Editing an antibody Fv against a glutathione S-transferase domain-containing protein

The target is a glutathione S-transferase domain-containing protein: MPKLPHIVHITERSLWEAAREAGTYEVSTRGRTLQEEGFIHFSTREQLPRIAALLYGDYEGPDELVVLVVDPALLGVPVRYDAMPPHGEEFPHVYGPVRVDAVVDVEPWG

The starting Fv, numbered sequentially along each chain, is: VH: QVQLVQSGAEVKKPGASVKVSCKASGYTFTSFRIHWVRQAPGQGLEWMGYIDPLTGRTKYNEKFKGKATMTSDTSASTAYMELSSLRSDDTAVYYCARTSLLQLKLDYWGQGTTVTVSS VL: DIVMTQSPSTLSASVGDRVTITCKASQSIEKLLAWYQQKPGKAPKLLISDASNLLSGVPSRFSGSGSGTEFTLTISSLQPDDFATYFCQQALRLPITFGQGTKLEIK

Here is the predicted structure of the unmutated complex.
């Protein structure tokens, strides 16, 4: 049975903990929200190490960084693989809040 | 129609400071990082750092820490770079250029600002 | 830091010639390489991203290839507008680094 691959999102542990209490996760990238961007940036597992370095390479705490592992079938909102301007590598973009139930694992980063 | 327009040429004496501006138009300013790249006379391109205009977060090339300060004003869609304690070897053309957040491709560039430091 | 080395530093050629400029990275950058064209007194212009993808409006006589550590920019039939300096740039990670440039001159 074909399955959609899991998609991943690196974030600060405190932001994930707040989302668990609220029921949804709505942070797009470091310091940017779903409302500001119109979608939440995700990556594939293969893309994640480079993207983590770009987003968090200078990160000095205080939180630990965690990786949210999401099953796209559980999201209930559109997922599209899009390239940012000008073109090139496509990333999974999640067009709506991430239900905490769609997060099937949370892994430490680093 | 994406455009980055930089402030005009500057002539400064050693020890002075200069602040170069980069006004963006034709796109959502806060959705892209602004990078600064210098080119000394007859030389290649050298990356200096970037600012994320939404968050104010900066990253500097180690070589330019303490020399360059990058800021932005989102209400004016303008990024700034200030160079302090100018020396003659700071004479160069300074470019601003943009990338999307998850890419390091400099797809649009300002026209450049020539800074000349002479006694 | 990833060091980018271009060759040749200067290339003399005539209109109609086929030319190739090479760029070598000190470690694998996958396909994350950009090429820029710079004419005197002007800002660099992005021509090619991801080693081989031409930006909109770039003439089809330009092409790029390579992956890993070795990359080429080819102009299949030089036009007068193509005499400029060309830079490669690795787009894998910070700090951004450029090749030293290749000046393409009229012979």
């Amino acid at each position: 049975m074909p399955k959609l691959p899991h998609i991943v999102h690196i974030t600060e542990r405190s932001l994930w903990e707040a989302a668990r209490e609220a029921g949804t996760y709505e942070v797009s990238t470091r310091g940017r929200t779903l409302q500001e961007e119109g979608f939440i940036h995700f990556s594939t597992r293969e893309q994640l190490p480079r993207i983590a370095a770009l987003l968090y390479g200078d990160y000095e705490g205080p939180d630990e960084l965690v990786v949210l592992v999401v099953d796209p079938a559980l999201l209930g909102v559109p997922v599209r693989y899009d390239a940012m301007p000008p073109h090139g590598e496509e990333f999974p973009h999640v067009y709506g809040p991430v239900r905490v139930d769609a997060v099937v694992d949370v892994e430490p980063w680093g | 129609q994406v455009q980055l327009v930089q402030s005009g040429a500057e002539v400064k004496k050693p020890g002075a400071s200069v602040k170069v501006s980069c006004k963006a138009s034709g796109y959502t300013f806060t959705s892209f990082r602004i990078h600064w790249v210098r080119q000394a006379p007859g030389q290649g391109l050298e990356w200096m750092g970037y600012i994320d205009p939404l968050t104010g977060r900066t990253k500097y090339n180690e070589k330019f820490k303490g020399k360059a300060t990058m800021t932005s004003d989102t209400s004016a869609s303008t990024a700034y770079m200030e160079l302090s304690s100018l020396r003659s070897d700071d004479t160069a053309v300074y470019y601003c250029a943009r990338t999307s957040l998850l890419q390091l491709k400099l797809d649009y560039w300002g026209q450049g600002t020539t800074v000349t430091v002479s006694s | 830091d990833i060091v980018m080395t271009q060759s040749p530093s200067t290339l003399s050629a005539s209109v109609g010639d086929r030319v190739t400029i090479t760029c070598k990275a000190s470690q694998s950058i996958e396909k994350l390489l950009a090429w820029y064209q710079q004419k005197p007194g002007k800002a660099p212009k992005l021509l090619i991203s991801d080693a081989s993808n031409l930006l909109s409006g770039v003439p089809s006589r330009f092409s790029g290839s390579g992956s890993g550590t070795e990359f080429t920019l080819t102009i299949s039939s030089l036009q007068p507008d193509d005499f400029a300096t060309y830079f490669c740039q690795q787009a894998l990670r910070l700090p951004i680094t450029f090749g030293q440039g290749t000046k393409l001159e009229i012979k």

All structures and changes in binding described here are computational predictions, with no measurement to confirm them.

The first variant carries VL N53S, in CDR-L2, and is superior to the starting design by the score. Asn53 has no consistent contact with the target, and the smaller serine only grazes target His87, so the contacts do not explain the gain. This variant becomes the current lead.

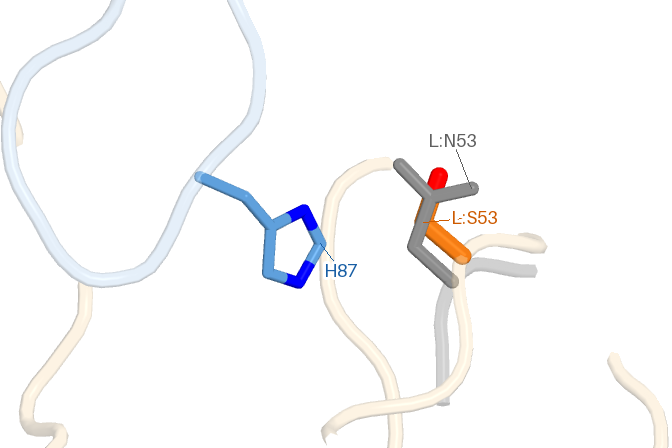
VL N53S beside target His87, with the old side chain in gray, the new one in orange and the target in blue. Dashes in these pictures mark polar contacts in a single prediction; the discussion ignores those that don't recur across predictions.

VH R33N, in CDR-H1, is far inferior to the current lead and is dropped. Arg33 only brushes target Leu54 and Leu55, yet with asparagine the complex cannot be modelled reliably. A short polar side chain may be a poor neighbour for these leucines, or may support the binder's loops less well than arginine's long aliphatic stem.

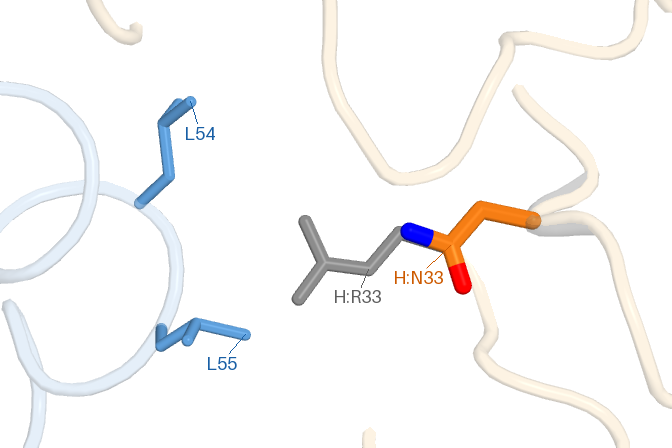
VH R33N overlaid on the earlier design's pose, with target Leu54 and Leu55.

With VH R57Q, in CDR-H2, the score is again far inferior, and arginine stays. Arg57 lies against target Arg30, despite their like charges, and forms a salt bridge with target Asp58. The glutamine variant has no dependable binding pose, which suggests that the bridge and the packing are worth more than any relief from repulsion.

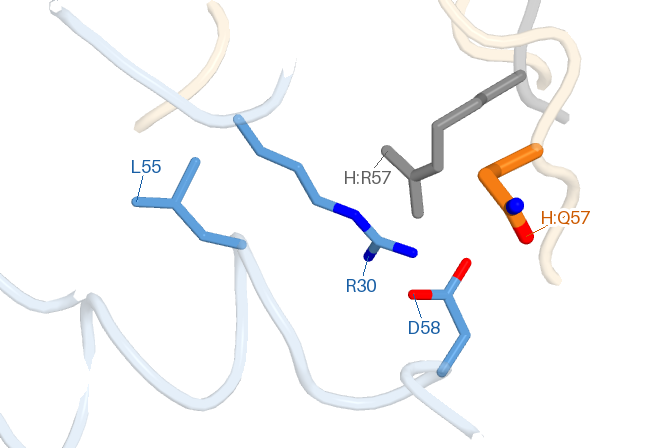
VH R57Q with target Arg30, Leu55 and Asp58.

The CDR-H1 edit VH T30Y is inferior by a wide margin and is not kept. Thr30 hydrogen bonds through its backbone to target Arg32, while the tyrosine variant's placement is uncertain. Tyrosine has the same backbone groups, so any effect on that bond would be indirect, perhaps through the bulky ring disturbing the loop.

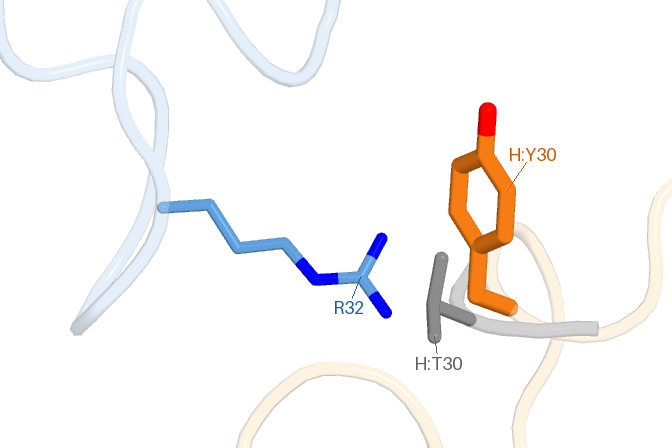
VH T30Y beside target Arg32.

A variant combining VH D52W, VH L54Y and VL S53K is far inferior by the score. In the current lead, VH Asp52 forms a salt bridge with target Arg32, VH Leu54 rests against target Arg32 and Glu36, and VL Ser53 skims target His87. The variant yields no trustworthy pose. Two large aromatics may crowd CDR-H2, but the loss cannot be assigned to one edit, and all three are discarded.

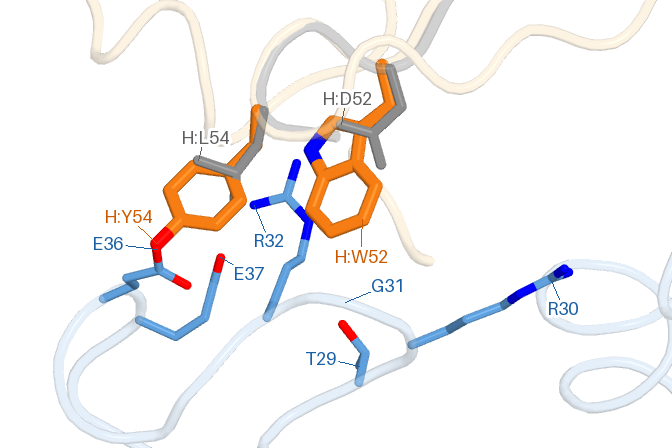
VH L54Y and D52W overlaid on the earlier design's pose, near target Thr29 to Arg32, Glu36 and Glu37.

VH D52Q on its own is also far inferior, so the current lead stands. Glutamine is polar but lacks the charge that pairs Asp52 with target Arg32, and the prediction no longer settles on a binding mode. Both replacements tried here remove the carboxylate, consistent with this salt bridge being an anchor.

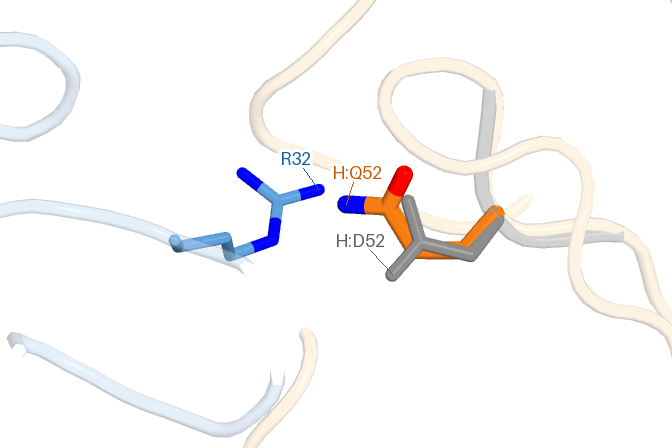
VH D52Q overlaid on the earlier design's pose, with target Arg32.

By the score, VH D107I in CDR-H3 is far inferior, and it is set aside. Asp107 sits against target Pro86; with isoleucine, the model is too uncertain to assign contacts. A hydrophobic residue might seem well suited to a proline, so that contact alone does not explain the loss. Aspartate may help shape the base of the loop.

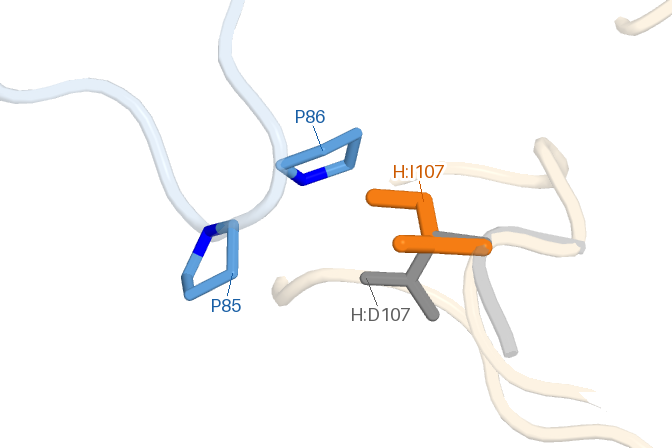
VH D107I overlaid on the earlier design's pose, with target Pro85 and Pro86.

VH L54K, in CDR-H2, is superior by the score and is carried forward. Leucine offers only nonpolar contact to target Arg32 and Glu36. Lysine still lies along Arg32 and adds a salt bridge to Glu36, the likely source of the gain. Elsewhere, VH Ser100 switches its hydrogen bond from the backbone of target Pro85 to that of Met84, VH Gln103 gains one to the backbone of target Glu89, and the VH Leu102 backbone gains one to target Arg50. VH Phe32 and Thr55 lose their packing against target Pro85 and Gly31, respectively.

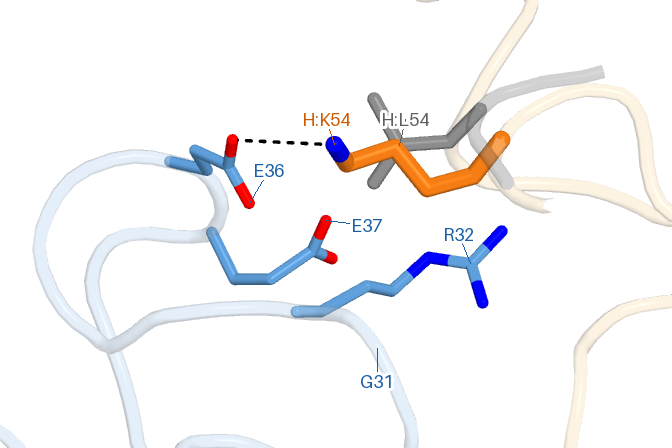
VH L54K with target Gly31, Arg32, Glu36 and Glu37.

On the other chain, VL L54S scores about level with the current lead and is not adopted. Leucine and serine alike make only glancing contact with target His87, so this CDR-L2 side chain appears to matter little. The bond from the VH Leu102 backbone to target Arg50 disappears without evident cost.

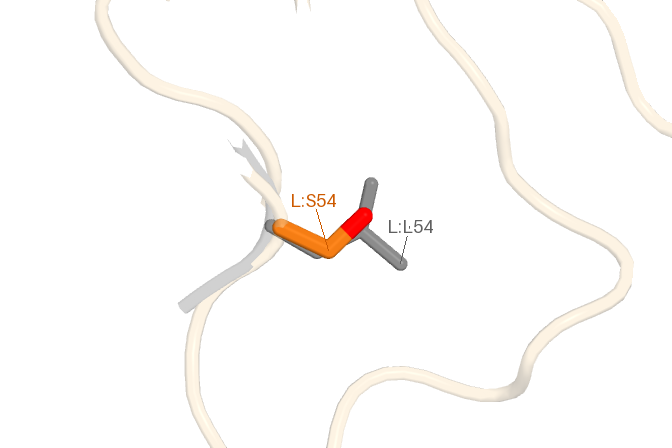
VL L54S, with no target residue close enough to be drawn.

The VH R33L variant is superior by the score and becomes the current lead. Arg33 by now donates a hydrogen bond to the backbone of target Leu54, whereas leucine has no persistent target contact. The VH Leu102 bond to target Arg50 is lost too, so the contacts do not account for the improvement. Given the asparagine result, albeit in an earlier background, the position may prefer aliphatic bulk and have no need of a charge.

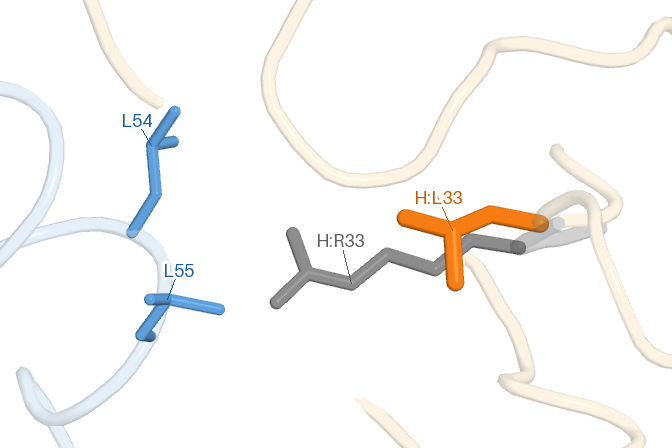
VH R33L with target Leu54 and Leu55.

VH Q103N, in CDR-H3, leaves the score essentially unchanged, and the current lead stays. Gln103 hydrogen bonds to the backbones of target Met84 and Glu89 and leans on target Phe91. The shorter asparagine keeps only the Met84 bond. VH Ser100 also loses its bond to Met84, and VL Leu94 its contact with target Leu54. Either amide seems adequate despite the sparser contacts.

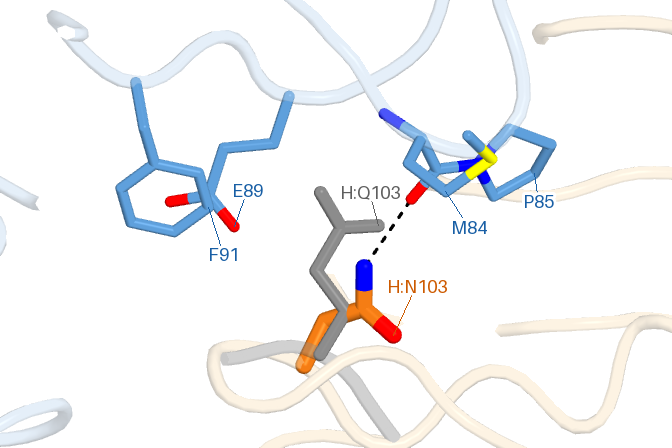
VH Q103N with target Met84, Pro85, Glu89 and Phe91.

Made together, VH Q103N, VL L32Y and VL R93Q are superior by the score, and all three enter the current lead. In CDR-L1, Leu32 simply rests against target Arg50, while Tyr32 both packs and hydrogen bonds with target Arg50 and Glu89. VH Asn103 trades glutamine's contacts for a bond to the backbone of target Pro85. VL position 93 has no lasting target contact before or after. The VH Ser100 bond to target Met84 and the VL Asp50 contact with target Glu89 are lost. Since Q103N alone is neutral, tyrosine is a plausible contributor, though this variant does not isolate it.

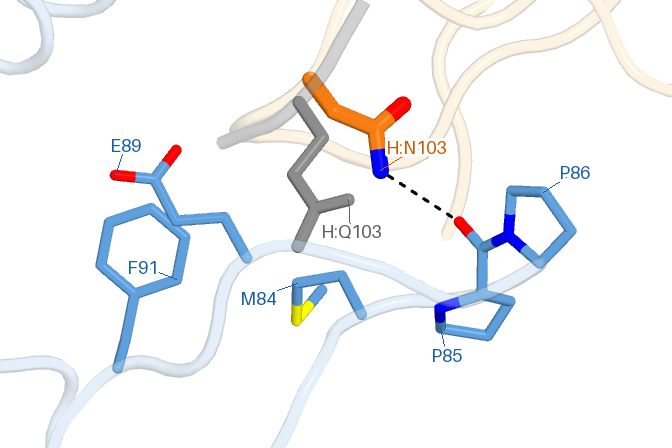
VH Q103N with target Met84, Pro85, Pro86, Glu89 and Phe91.

The reversion VL Y32L is inferior to the current lead, so tyrosine remains. Leucine keeps the packing against target Arg50 but gives up the hydrogen bonds and all contact with target Glu89. This single edit does isolate the tyrosine's benefit, which probably comes from offering a broad ring and a hydroxyl to these charged residues.

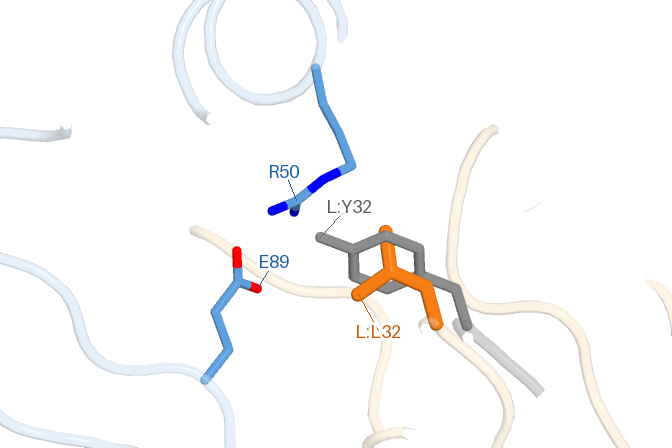
VL Y32L with target Arg50 and Glu89.

VH N103F gives a far inferior score and is dropped. Phenylalanine nestles against target Met84, Glu89 and Phe91, but asparagine's bond to the backbone of target Pro85 is gone. Both amides modelled here bond to the target's main chain, and added nonpolar contact apparently cannot substitute for that.

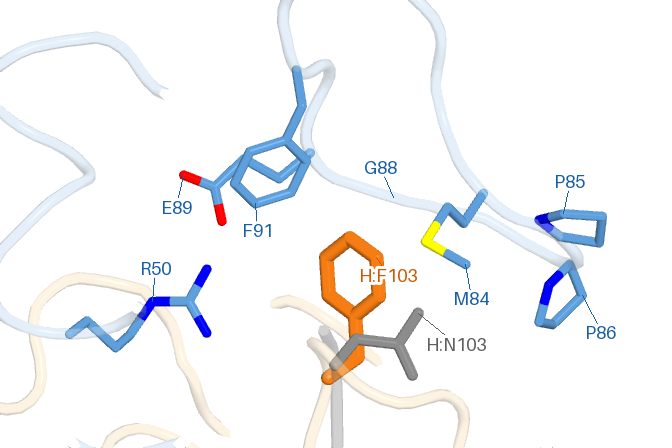
VH N103F among target Arg50, Met84, Pro85, Glu89 and Phe91.

VH K105Y, also in CDR-H3, is neither clearly superior nor inferior and is not carried forward. Lys105 lies against target Pro86 and hydrogen bonds to the backbone of target His87. Tyrosine retains only the proline contact. Either the bond contributes little or the ring's packing makes up for it.

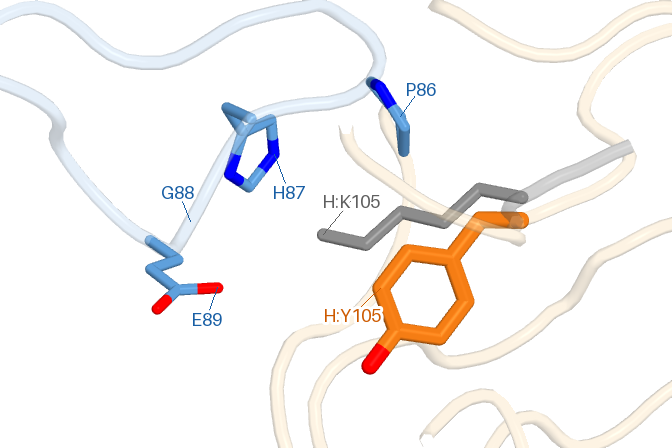
VH K105Y with target Pro86, His87, Gly88 and Glu89.

With VH L101G, the design is far inferior by the score, and leucine is retained. Leu101 reaches from CDR-H3 to target Arg32, and the glycine variant cannot be placed with confidence. Glycine removes the side chain and frees the backbone, so lost packing and a looser loop may both contribute.

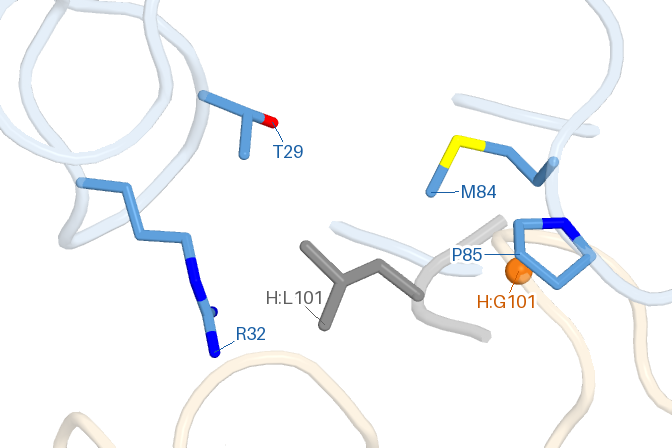
VH L101G overlaid on the earlier design's pose, with target Thr29, Arg32, Met84 and Pro85.

The combination of VH N103Y, VH D107S and VL S53N is far inferior to the current lead, and none of it is kept. It replaces the amide bonded to target Pro85, the aspartate against target Pro86 and the serine near target His87, leaving no reliable pose. Each edit echoes an earlier unfavorable comparison at its position, but their shares cannot be separated.

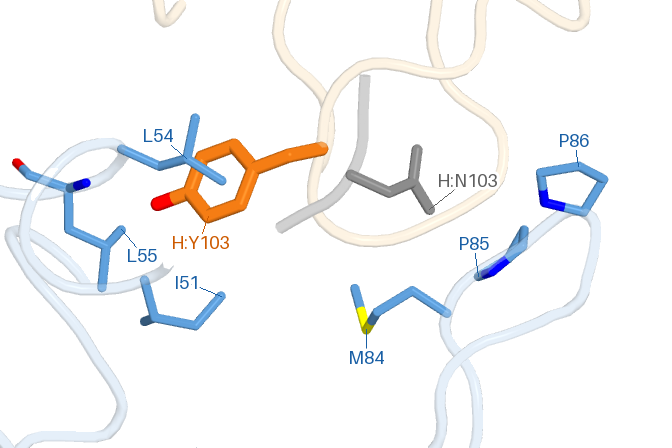
VH N103Y overlaid on the earlier design's pose, with target Ile51, Leu54, Leu55 and Met84 to Pro86.

A variant with VH K54R, VL Y32E and VL S49W is inferior by a large margin, leaving the current lead in place. VH Arg54 still touches target Arg32 and Glu36 but lacks lysine's salt bridge. VL Glu32 scarcely reaches target Arg50 and loses tyrosine's hydrogen bonds. In the VL framework, Trp49 meets target Pro86, His87 and Gly88, where serine has no regular contact. The pose shifts, and VH Arg57 loses its bridge to target Asp58. The tryptophan may push the binder out of register, though any of the edits could be responsible.

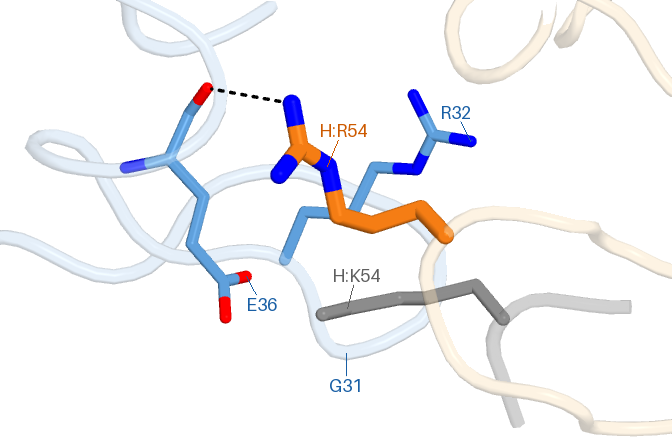
VH K54R with target Gly31, Arg32 and Glu36.

The best design overall carries VH R33L, L54K and Q103N with VL L32Y, N53S and R93Q. It is far superior to the start by the score, and its interface is predicted with confidence.

Its sequence is: VH: QVQLVQSGAEVKKPGASVKVSCKASGYTFTSFLIHWVRQAPGQGLEWMGYIDPKTGRTKYNEKFKGKATMTSDTSASTAYMELSSLRSDDTAVYYCARTSLLNLKLDYWGQGTTVTVSS VL: DIVMTQSPSTLSASVGDRVTITCKASQSIEKYLAWYQQKPGKAPKLLISDASSLLSGVPSRFSGSGSGTEFTLTISSLQPDDFATYFCQQALQLPITFGQGTKLEIK

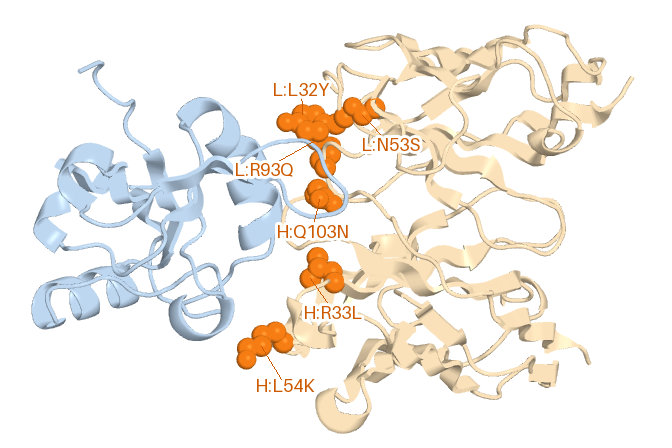
The whole final complex, with the target in pale blue, the binder in pale orange and side chains that differ from the start as orange spheres.

Against this target, the predictions favor a CDR-H2 with matched charges: VH Asp52 for target Arg32, VH Lys54 for target Glu36 and VH Arg57 for target Asp58. Target Arg32 is further held by the VH Thr30 backbone and the VH Leu101 side chain. On VL, they favor tyrosine at position 32, where it engages both Arg50 and Glu89 of the target.

Along the target loop from Met84 to Glu89, the models favor hydrogen bonds to the main chain, with an amide at VH 103 accompanied by VH Ser100. Target Pro86 is covered by VH Asp107 and by either lysine or tyrosine at VH 105. Leucines supply the nonpolar contact, VH Leu102 against target His41, Ile51, Leu55 and Phe91, and VH Leu104 and VL Leu94 against target Leu54, although no variant tests them. Leucine at VH 33 and serine at VL 53 are preferred for reasons the contacts do not reveal.

The predictions argue against neutralizing VH Asp52 or Arg57, putting an aromatic ring at VH 30 or 103, and introducing asparagine at VH 33, glycine at VH 101 or isoleucine at VH 107. The most readily explained gains in predicted binding come from side chains that keep existing packing while adding a salt bridge or hydrogen bond to a nearby charged residue of the target.